Biochemist: The target is a DUF1844 domain-containing protein from Planctomycetota, possibly just one domain of it: MSETEATILSRLVDPETPTLSEEAARSILAMRFSADDEATMHVLLDKANAGTITPDEQEVADTYERIGHMLALMQSKARLSLKDSPSAA

The starting binder is a nanobody, numbered sequentially along its chain: QVQLQESGGGLVAAGGSLRLSCAASGNIIEFYLVGWYRQAPGKERELVASITVGGFTYYADSVKGRFTISRDNAKNTVYLAMASLKPEDTAVYYCAAKEPSYGRGLVLRLSDYLYWGQGTQVTVSS

Backbone model:
Amino acid sequence: MSETEATILSRLVDPETPTLSEEAARSILAMRFSADDEATMHVLLDKANAGTITPDEQEVADTYERIGHMLALMQSKARLSLKDSPSAA
Amino acid sequence: QVQLQESGGGLVAAGGSLRLSCAASGNIIEFYLVGWYRQAPGKERELVASITVGGFTYYADSVKGRFTISRDNAKNTVYLAMASLKPEDTAVYYCAAKEPSYGRGLVLRLSDYLYWGQGTQVTVSS
């Protein structure tokens, strides 16, 4: 993700503004990468640190990092929204 | 932009366990790649473990299966759980953080743009 993409995503998600409903925030906090994705990324990280990663593999790893960053922004907003939200129960 | 403080080091017998903490302030640690490094006397700092922004982990071969890196985003803290400790693990342990290297590869190198903690001593006796 380029600097421009990161800036656009931050403005879009607006993680410092706690506007998510409790239900939406809990759903976002439950999002996780699959076990297959975790296994794939572990292999790619090993290759990157060993210096054996190919350009195509690097593009896959970069894709995981971009999506991971978007998820982190959304989950930061969700945590803040639950902190500011009155408990429904 | 982020300030890091390690804690949890100490003296432990071989085969024992410790958990190191890296508490962050100034910014949210979950938006950074975080690594634990160690430096034994007379040696260069070496990467021990890292965790990406998306939560994916890497371990050096020398610690795989014994060490676990994790992140508690609610506490703005990264941990290194160390088990089955050996005298060879004796070192000062540092946590470090950097912004993700979009389009440049997922490599956490000493020469990259990093924020560093002050270090915590781990000593493993035989």
């Amino acid at each position: 993700m380029s600097e421009t993409e990161a800036t656009i995503l931050s403005r879009l998600v607006d993680p410092e503004t706690p506007t998510l409903s409790e239900e939406a925030a809990r759903s976002i906090l439950a999002m996780r990468f699959s076990a297959d994705d975790e296994a794939t990324m572990h292999v790619l990280l090993d290759k990157a640190n060993a210096g054996t990663i190919t350009p195509d593999e690097q593009e896959v790893a970069d894709t995981y990092e971009r999506i991971g960053h978007m998820l982190a922004l959304m989950q930061s907003k969700a945590r803040l929204s639950l902190k500011d939200s009155p408990s429904a129960a | 932009q982020v300030q890091l403080q390690e804690s949890g080091g100490g003296l432990v017998a071989a085969g024992g366990s410790l958990r190191l903490s890296c508490a962050a302030s100034g910014n949210i640690i979950e938006f950074y790649l975080v690594g634990w490094y160690r430096q034994a006397p007379g040696k260069e700092r070496e990467l021990v473990a890292s965790i990406t922004v998306g939560g994916f982990t890497y371990y050096a071969d020398s610690v795989k299966g014994r060490f676990t890196i994790s992140r508690d985003n609610a506490k703005n803290t990264v941990y290194l759980a160390m088990a089955s400790l050996k005298p060879e693990d004796t070192a000062v342990y540092y946590c470090a953080a950097k912004e993700p290297s979009y389009g440049r590869g997922l490599v956490l190198r000493l020469s990259d743009y990093l924020y560093w903690g002050q270090g915590t001593q781990v000593t493993v006796s035989s």

How does it sit?

Structural biologist: It lies against a largely helical surface. In CDR1, Glu30 and Phe31 meet the target around Ala72 and Arg79. In CDR2, Phe56 and Tyr58 cover the stretch from target Phe33 to Asn49, while CDR3 reaches target Glu65 and His69. Framework Lys64 pairs with target Asp46. All structures and outcomes here are computer predictions, with binding judged from a modelled interface and never measured.

Biochemist: With that design as the reference, what does Leu33 to Ile in CDR1 do?

Structural biologist: It is predicted to impair binding. Leu33 only grazes target Glu65, yet the mutant has no reliable placement. Branching nearer the backbone may disturb the loop's support.

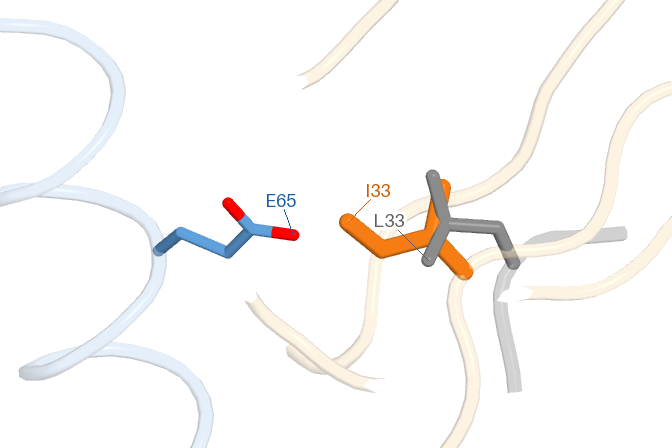
Leu33 to Ile near target Glu65, with the old side chain gray, the new one orange and target residues blue. Each close-up shows one of several predicted models, with close polar atoms joined by dashes; the discussion ignores those that don't recur across predictions.

Biochemist: And Phe56 to Trp with Gly103 to Tyr, in CDR3?

Structural biologist: The modelled interface deteriorates. Phe56 nestles among target Phe33, Glu38, Met41 and Tyr64, and Gly103 skims target Asp62. With both enlarged, the docking is uncertain. Either could cause crowding.

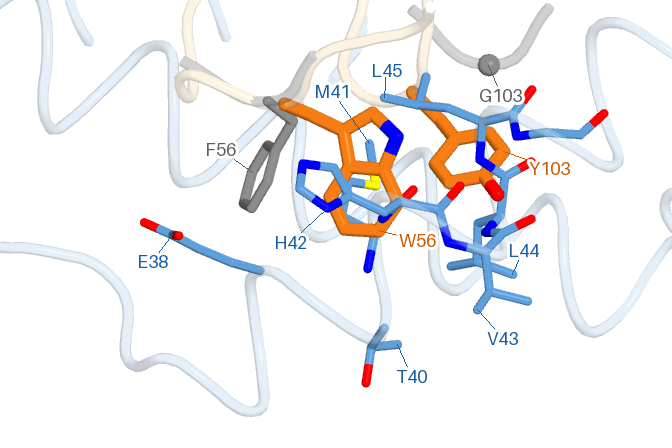
Phe56 to Trp and Gly103 to Tyr, with target residues including Glu38, Met41 and Leu45.

Biochemist: What about Leu33 to Phe with Gly103 to Leu?

Structural biologist: That pair is computed to be probably unfavorable. Both original residues hardly meet the target, and the bulkier mutant finds no dependable pose. Their effects can't be separated.

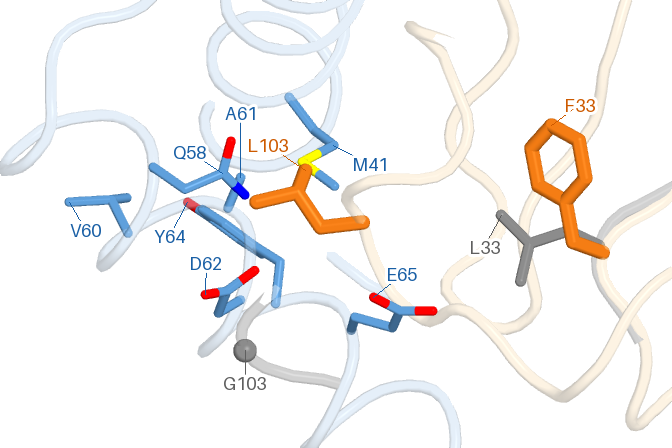
Leu33 to Phe and Gly103 to Leu, with target residues including Asp62, Tyr64 and Glu65.

Biochemist: Tyr102 to Phe, in CDR3?

Structural biologist: This is predicted to impair binding. Tyr102 rests against target Ala6, Arg66 and His69, hydrogen-bonding to the histidine. Phe keeps the ring but leaves the placement unresolved, suggesting that the hydroxyl helps in this pose.

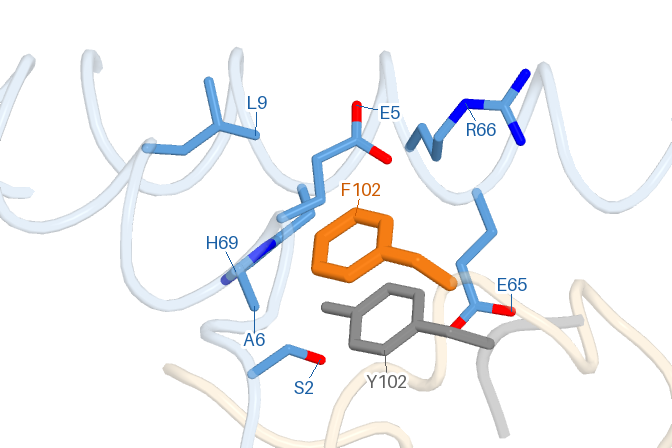
Tyr102 to Phe, with target Ala6, Arg66 and His69.

Biochemist: How does Glu30 to Leu fare?

Structural biologist: It is computed to be unfavorable. Glu30 touches target Ala72 and forms a salt bridge with target Arg79. Leucine cannot supply that charge, which may be why no convincing complex emerges.

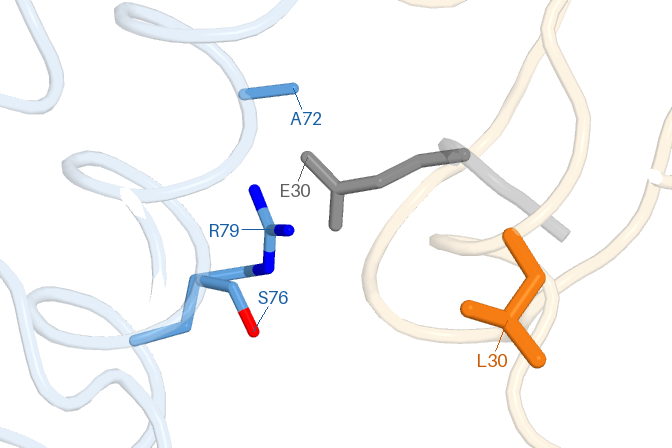
Glu30 to Leu, with target Ala72, Ser76 and Arg79.

Biochemist: And Tyr102 to Leu?

Structural biologist: The modelled interface deteriorates, and the pose is again uncertain. Leucine lacks both the ring and the hydrogen-bonding group that tyrosine offers target His69. Hydrophobic bulk alone seems a poor substitute.

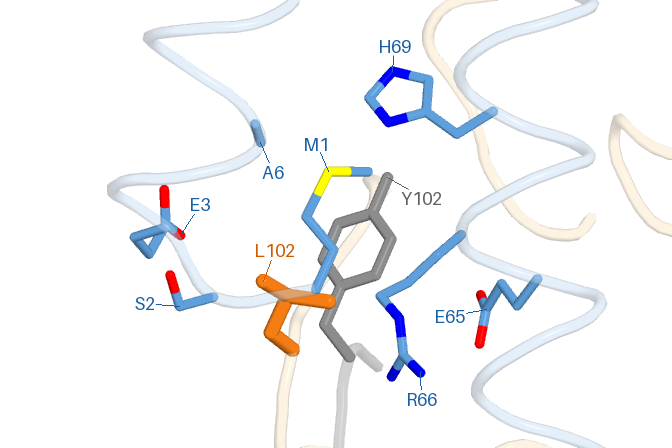
Tyr102 to Leu, with target residues including Ala6, Arg66 and His69.

Biochemist: What happens with Phe31 to Tyr?

Structural biologist: The edit is predicted to impair binding. Phe31 lies against target Ala72, Leu73 and Ser76, whereas the mutant has no trustworthy docking. That mostly nonpolar patch may lack room or a partner for a hydroxyl.

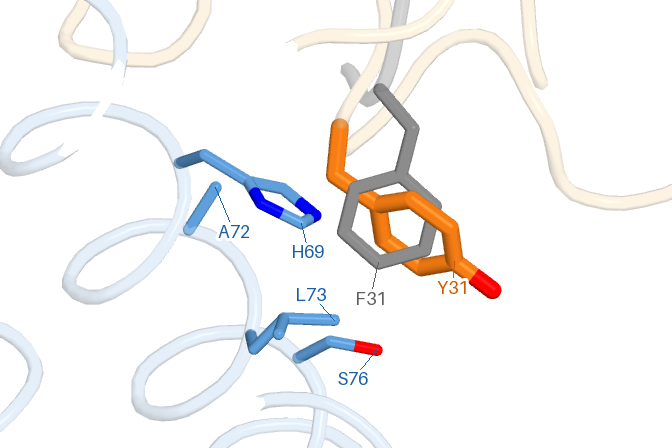
Phe31 to Tyr, with target His69, Ala72, Leu73 and Ser76.

Biochemist: Gly54 to Tyr in CDR2, together with Tyr102 to Lys?

Structural biologist: Predicted binding is about unchanged, so the reference stays. Gly54 only brushes target Phe33 and Gly68. Tyr54 settles against both, plus target Leu71 and Ala72, while Lys102 keeps no steady contact. The pose shifts, and the binder's Val53 gains a backbone hydrogen bond to target Arg79, but Phe56 leaves target Phe33 and Tyr64. Gains and losses may cancel.

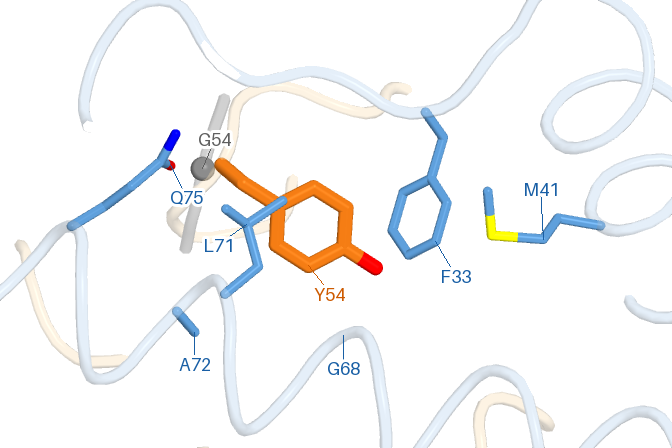
Gly54 to Tyr, with target Phe33, Gly68, Leu71 and Ala72.

Biochemist: What of Gly54 to His with Val107 to Tyr, in CDR3?

Structural biologist: Together they are computed to be unfavorable. Gly54 and Val107 make only glancing contacts, the latter with target Ala48, and the mutant cannot be placed reliably. Position 54 has just accommodated a ring, so size there is not a sufficient explanation.

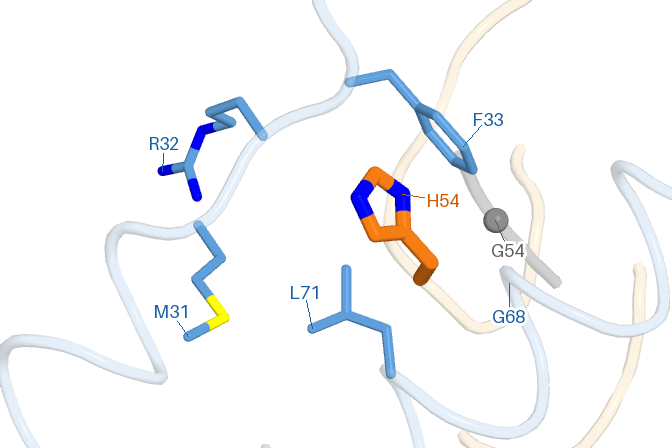
Gly54 to His, with target residues including Phe33, Gly68 and Leu71.

Biochemist: Phe56 to Leu with Tyr102 to His?

Structural biologist: The modelled interface improves, and this mutant becomes the reference. In a shifted pose, Leu56 sits against target Met41, His42 and Leu45, away from Phe33 and Tyr64. His102 holds no steady contact. Elsewhere in CDR3, Pro100 reaches target His69, and Arg104 gains target Gln58 and a salt bridge to Glu59. The repositioning may explain the gain, but neither edit can claim it alone.

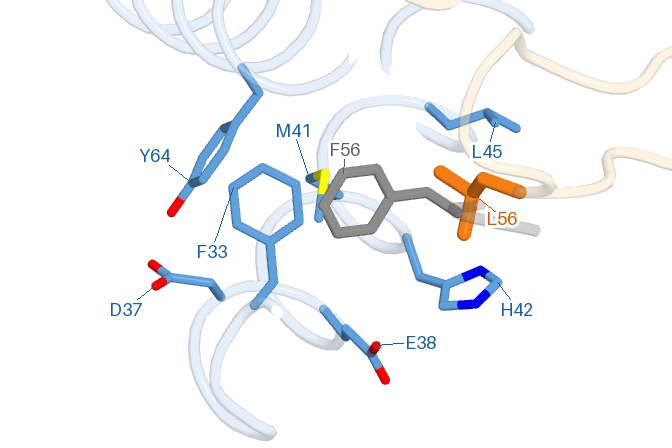
Phe56 to Leu, with target residues including Phe33, Met41, His42 and Leu45.

Biochemist: From there, Glu99 to Arg in CDR3?

Structural biologist: That is predicted to impair binding severely, leaving no dependable pose. Glu99 has no lasting contact with the target, so contacts don't explain it. Reversing the charge might upset the loop's shape.

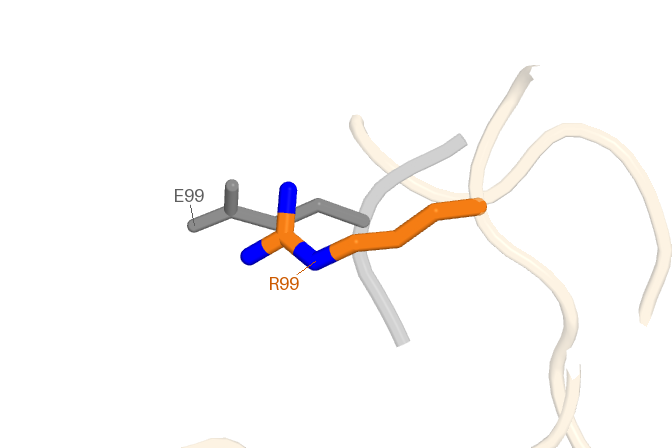
Glu99 to Arg, with no target residue close enough to be drawn.

Biochemist: And Arg104 to Asn?

Structural biologist: It is computed to be strongly unfavorable. In this reference, Arg104 leans on target Gln58 and forms salt bridges with Glu59 and Asp62. Short, neutral asparagine cannot replace those, and the docking becomes uncertain. This pose appears to depend on the arginine.

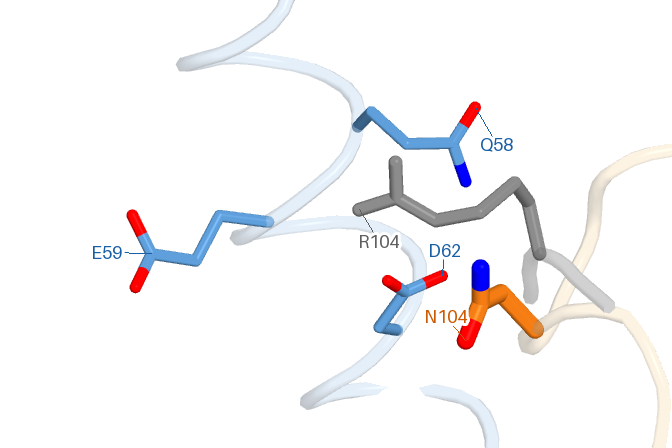
Arg104 to Asn, with target Gln58, Glu59 and Asp62.

Biochemist: What about Phe31 to Asn with Leu56 to Phe?

Structural biologist: The modelled interface deteriorates sharply. Phe31 covers target Pro15, Ala72, Leu73 and Ser76, and Asn31 holds none of them. Phe56 keeps leucine's partners and adds target Glu38. The binder's Tyr58 gains a hydrogen bond to target Asp46, but the binder's Asp61 also approaches that like charge. Losing the ring at 31 is a plausible cause, though it isn't isolated.

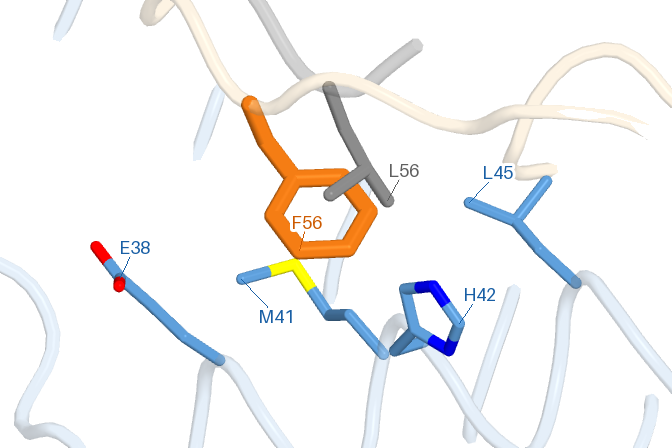
Leu56 to Phe, with target Glu38, Met41, His42 and Leu45.

Biochemist: And Leu56 to Phe with Tyr113 to Asp, in CDR3?

Structural biologist: This pair is predicted to improve binding, and it gives the new reference. The pose shifts, returning Phe56 to target Phe33 and Tyr64 while it keeps Met41. The binder's Thr52 hydrogen-bonds to target Glu65, and Phe31 takes up target His69 as Pro100 releases it. Arg104 lets go of the target. Neither residue at 113 makes steady contact, so any contribution there is presumably indirect.

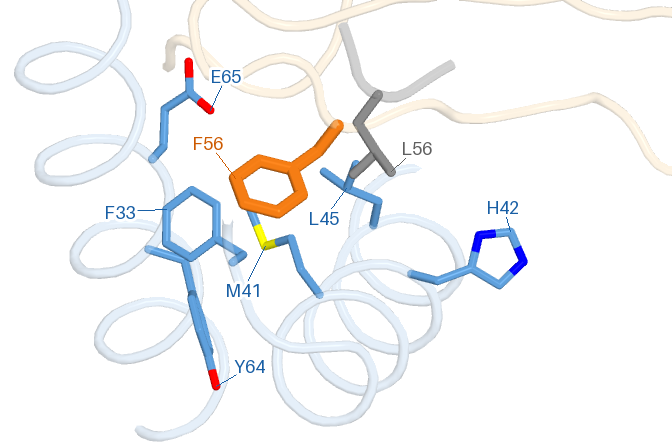
Leu56 to Phe, with target residues including Phe33, Met41 and Tyr64.

Biochemist: Phe56 to Tyr with Gly105 to Arg, in CDR3?

Structural biologist: The combination is computed to be unfavorable. Tyr56 keeps the same partners. Arg105 presses against target Glu65, which glycine only skimmed, but forms no salt bridge, and Phe31 loses target His69. Burying a hydroxyl or losing glycine's flexibility could be the cost.

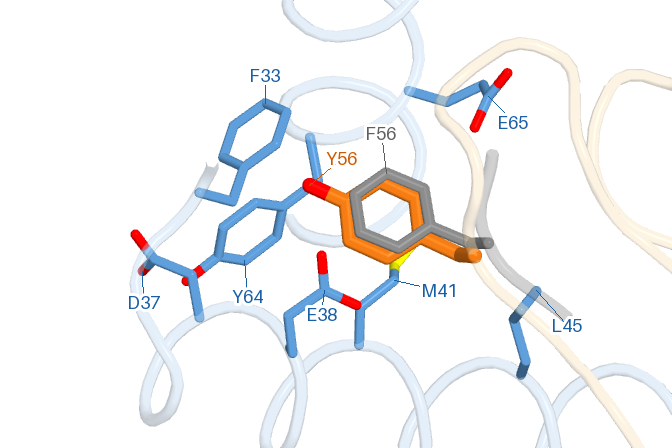
Phe56 to Tyr, with target residues including Phe33, Met41 and Tyr64.

Biochemist: What does Arg104 to Asn do in the current reference?

Structural biologist: Here the modelled interface improves, and the edit is kept. Neither arginine nor asparagine steadily touches the target, so contacts don't explain the gain. The earlier pose used the arginine's salt bridges and this one doesn't, which probably makes it replaceable.

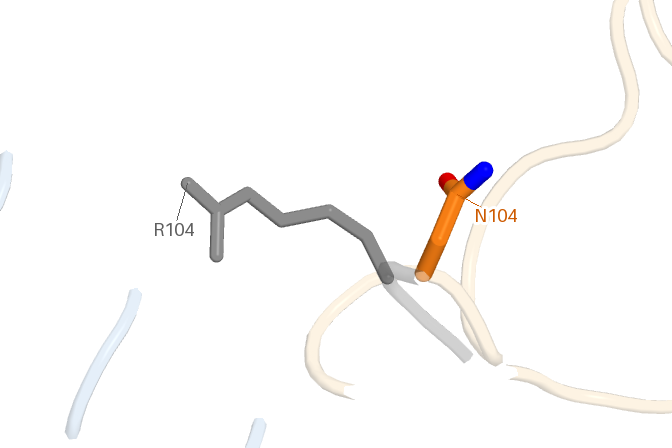
Arg104 to Asn, with no target residue close enough to be drawn.

Biochemist: Which design is best overall?

Structural biologist: That last mutant, which carries Tyr102 to His, Arg104 to Asn and Tyr113 to Asp, with Phe56 restored. Its interface is confidently modelled, and its predicted binding is far better than the starting design's.

Its sequence is: QVQLQESGGGLVAAGGSLRLSCAASGNIIEFYLVGWYRQAPGKERELVASITVGGFTYYADSVKGRFTISRDNAKNTVYLAMASLKPEDTAVYYCAAKEPSHGNGLVLRLSDDLYWGQGTQVTVSS

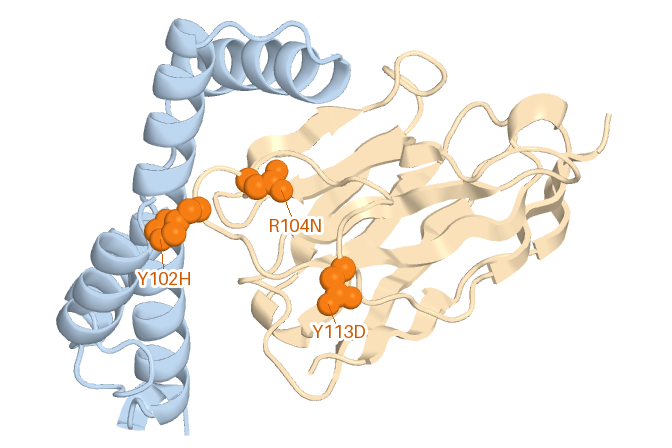
The whole final complex, with the target pale blue, the binder pale orange and side chains that differ from the start as orange spheres.

Biochemist: So what does this target want from a binder?

Structural biologist: The predictions favor two nonpolar aromatic anchors: Phe31 against target His69, Ala72, Leu73 and Ser76, and Phe56 against target Phe33, Met41 and Tyr64. Leucine serves at 56 in a different pose. They also favor an acid at 30 facing target Arg79.

The best model adds contacts never probed by a single edit. Target Glu65 takes hydrogen bonds from the binder's Thr52 and the backbone of Val53 and Gly54. Lys64 pairs with target Asp46, while Tyr58, Leu106 and Val107 cover the area around target Leu45, Ala48 and Asn49.

In CDR3, the favored combination is polar: His102, now touching target Ser2, with Asn104 and Asp113. The predictions argue against polar replacements at 31, Phe or Leu at 102, Ile at 33 and Arg at 99. Extra bulk at 103, 105 or 107 is suspect, though seen only in paired edits. Position 104 has to be judged by the pose, with arginine favored when it reaches target Glu59 and Asp62, and asparagine when it doesn't.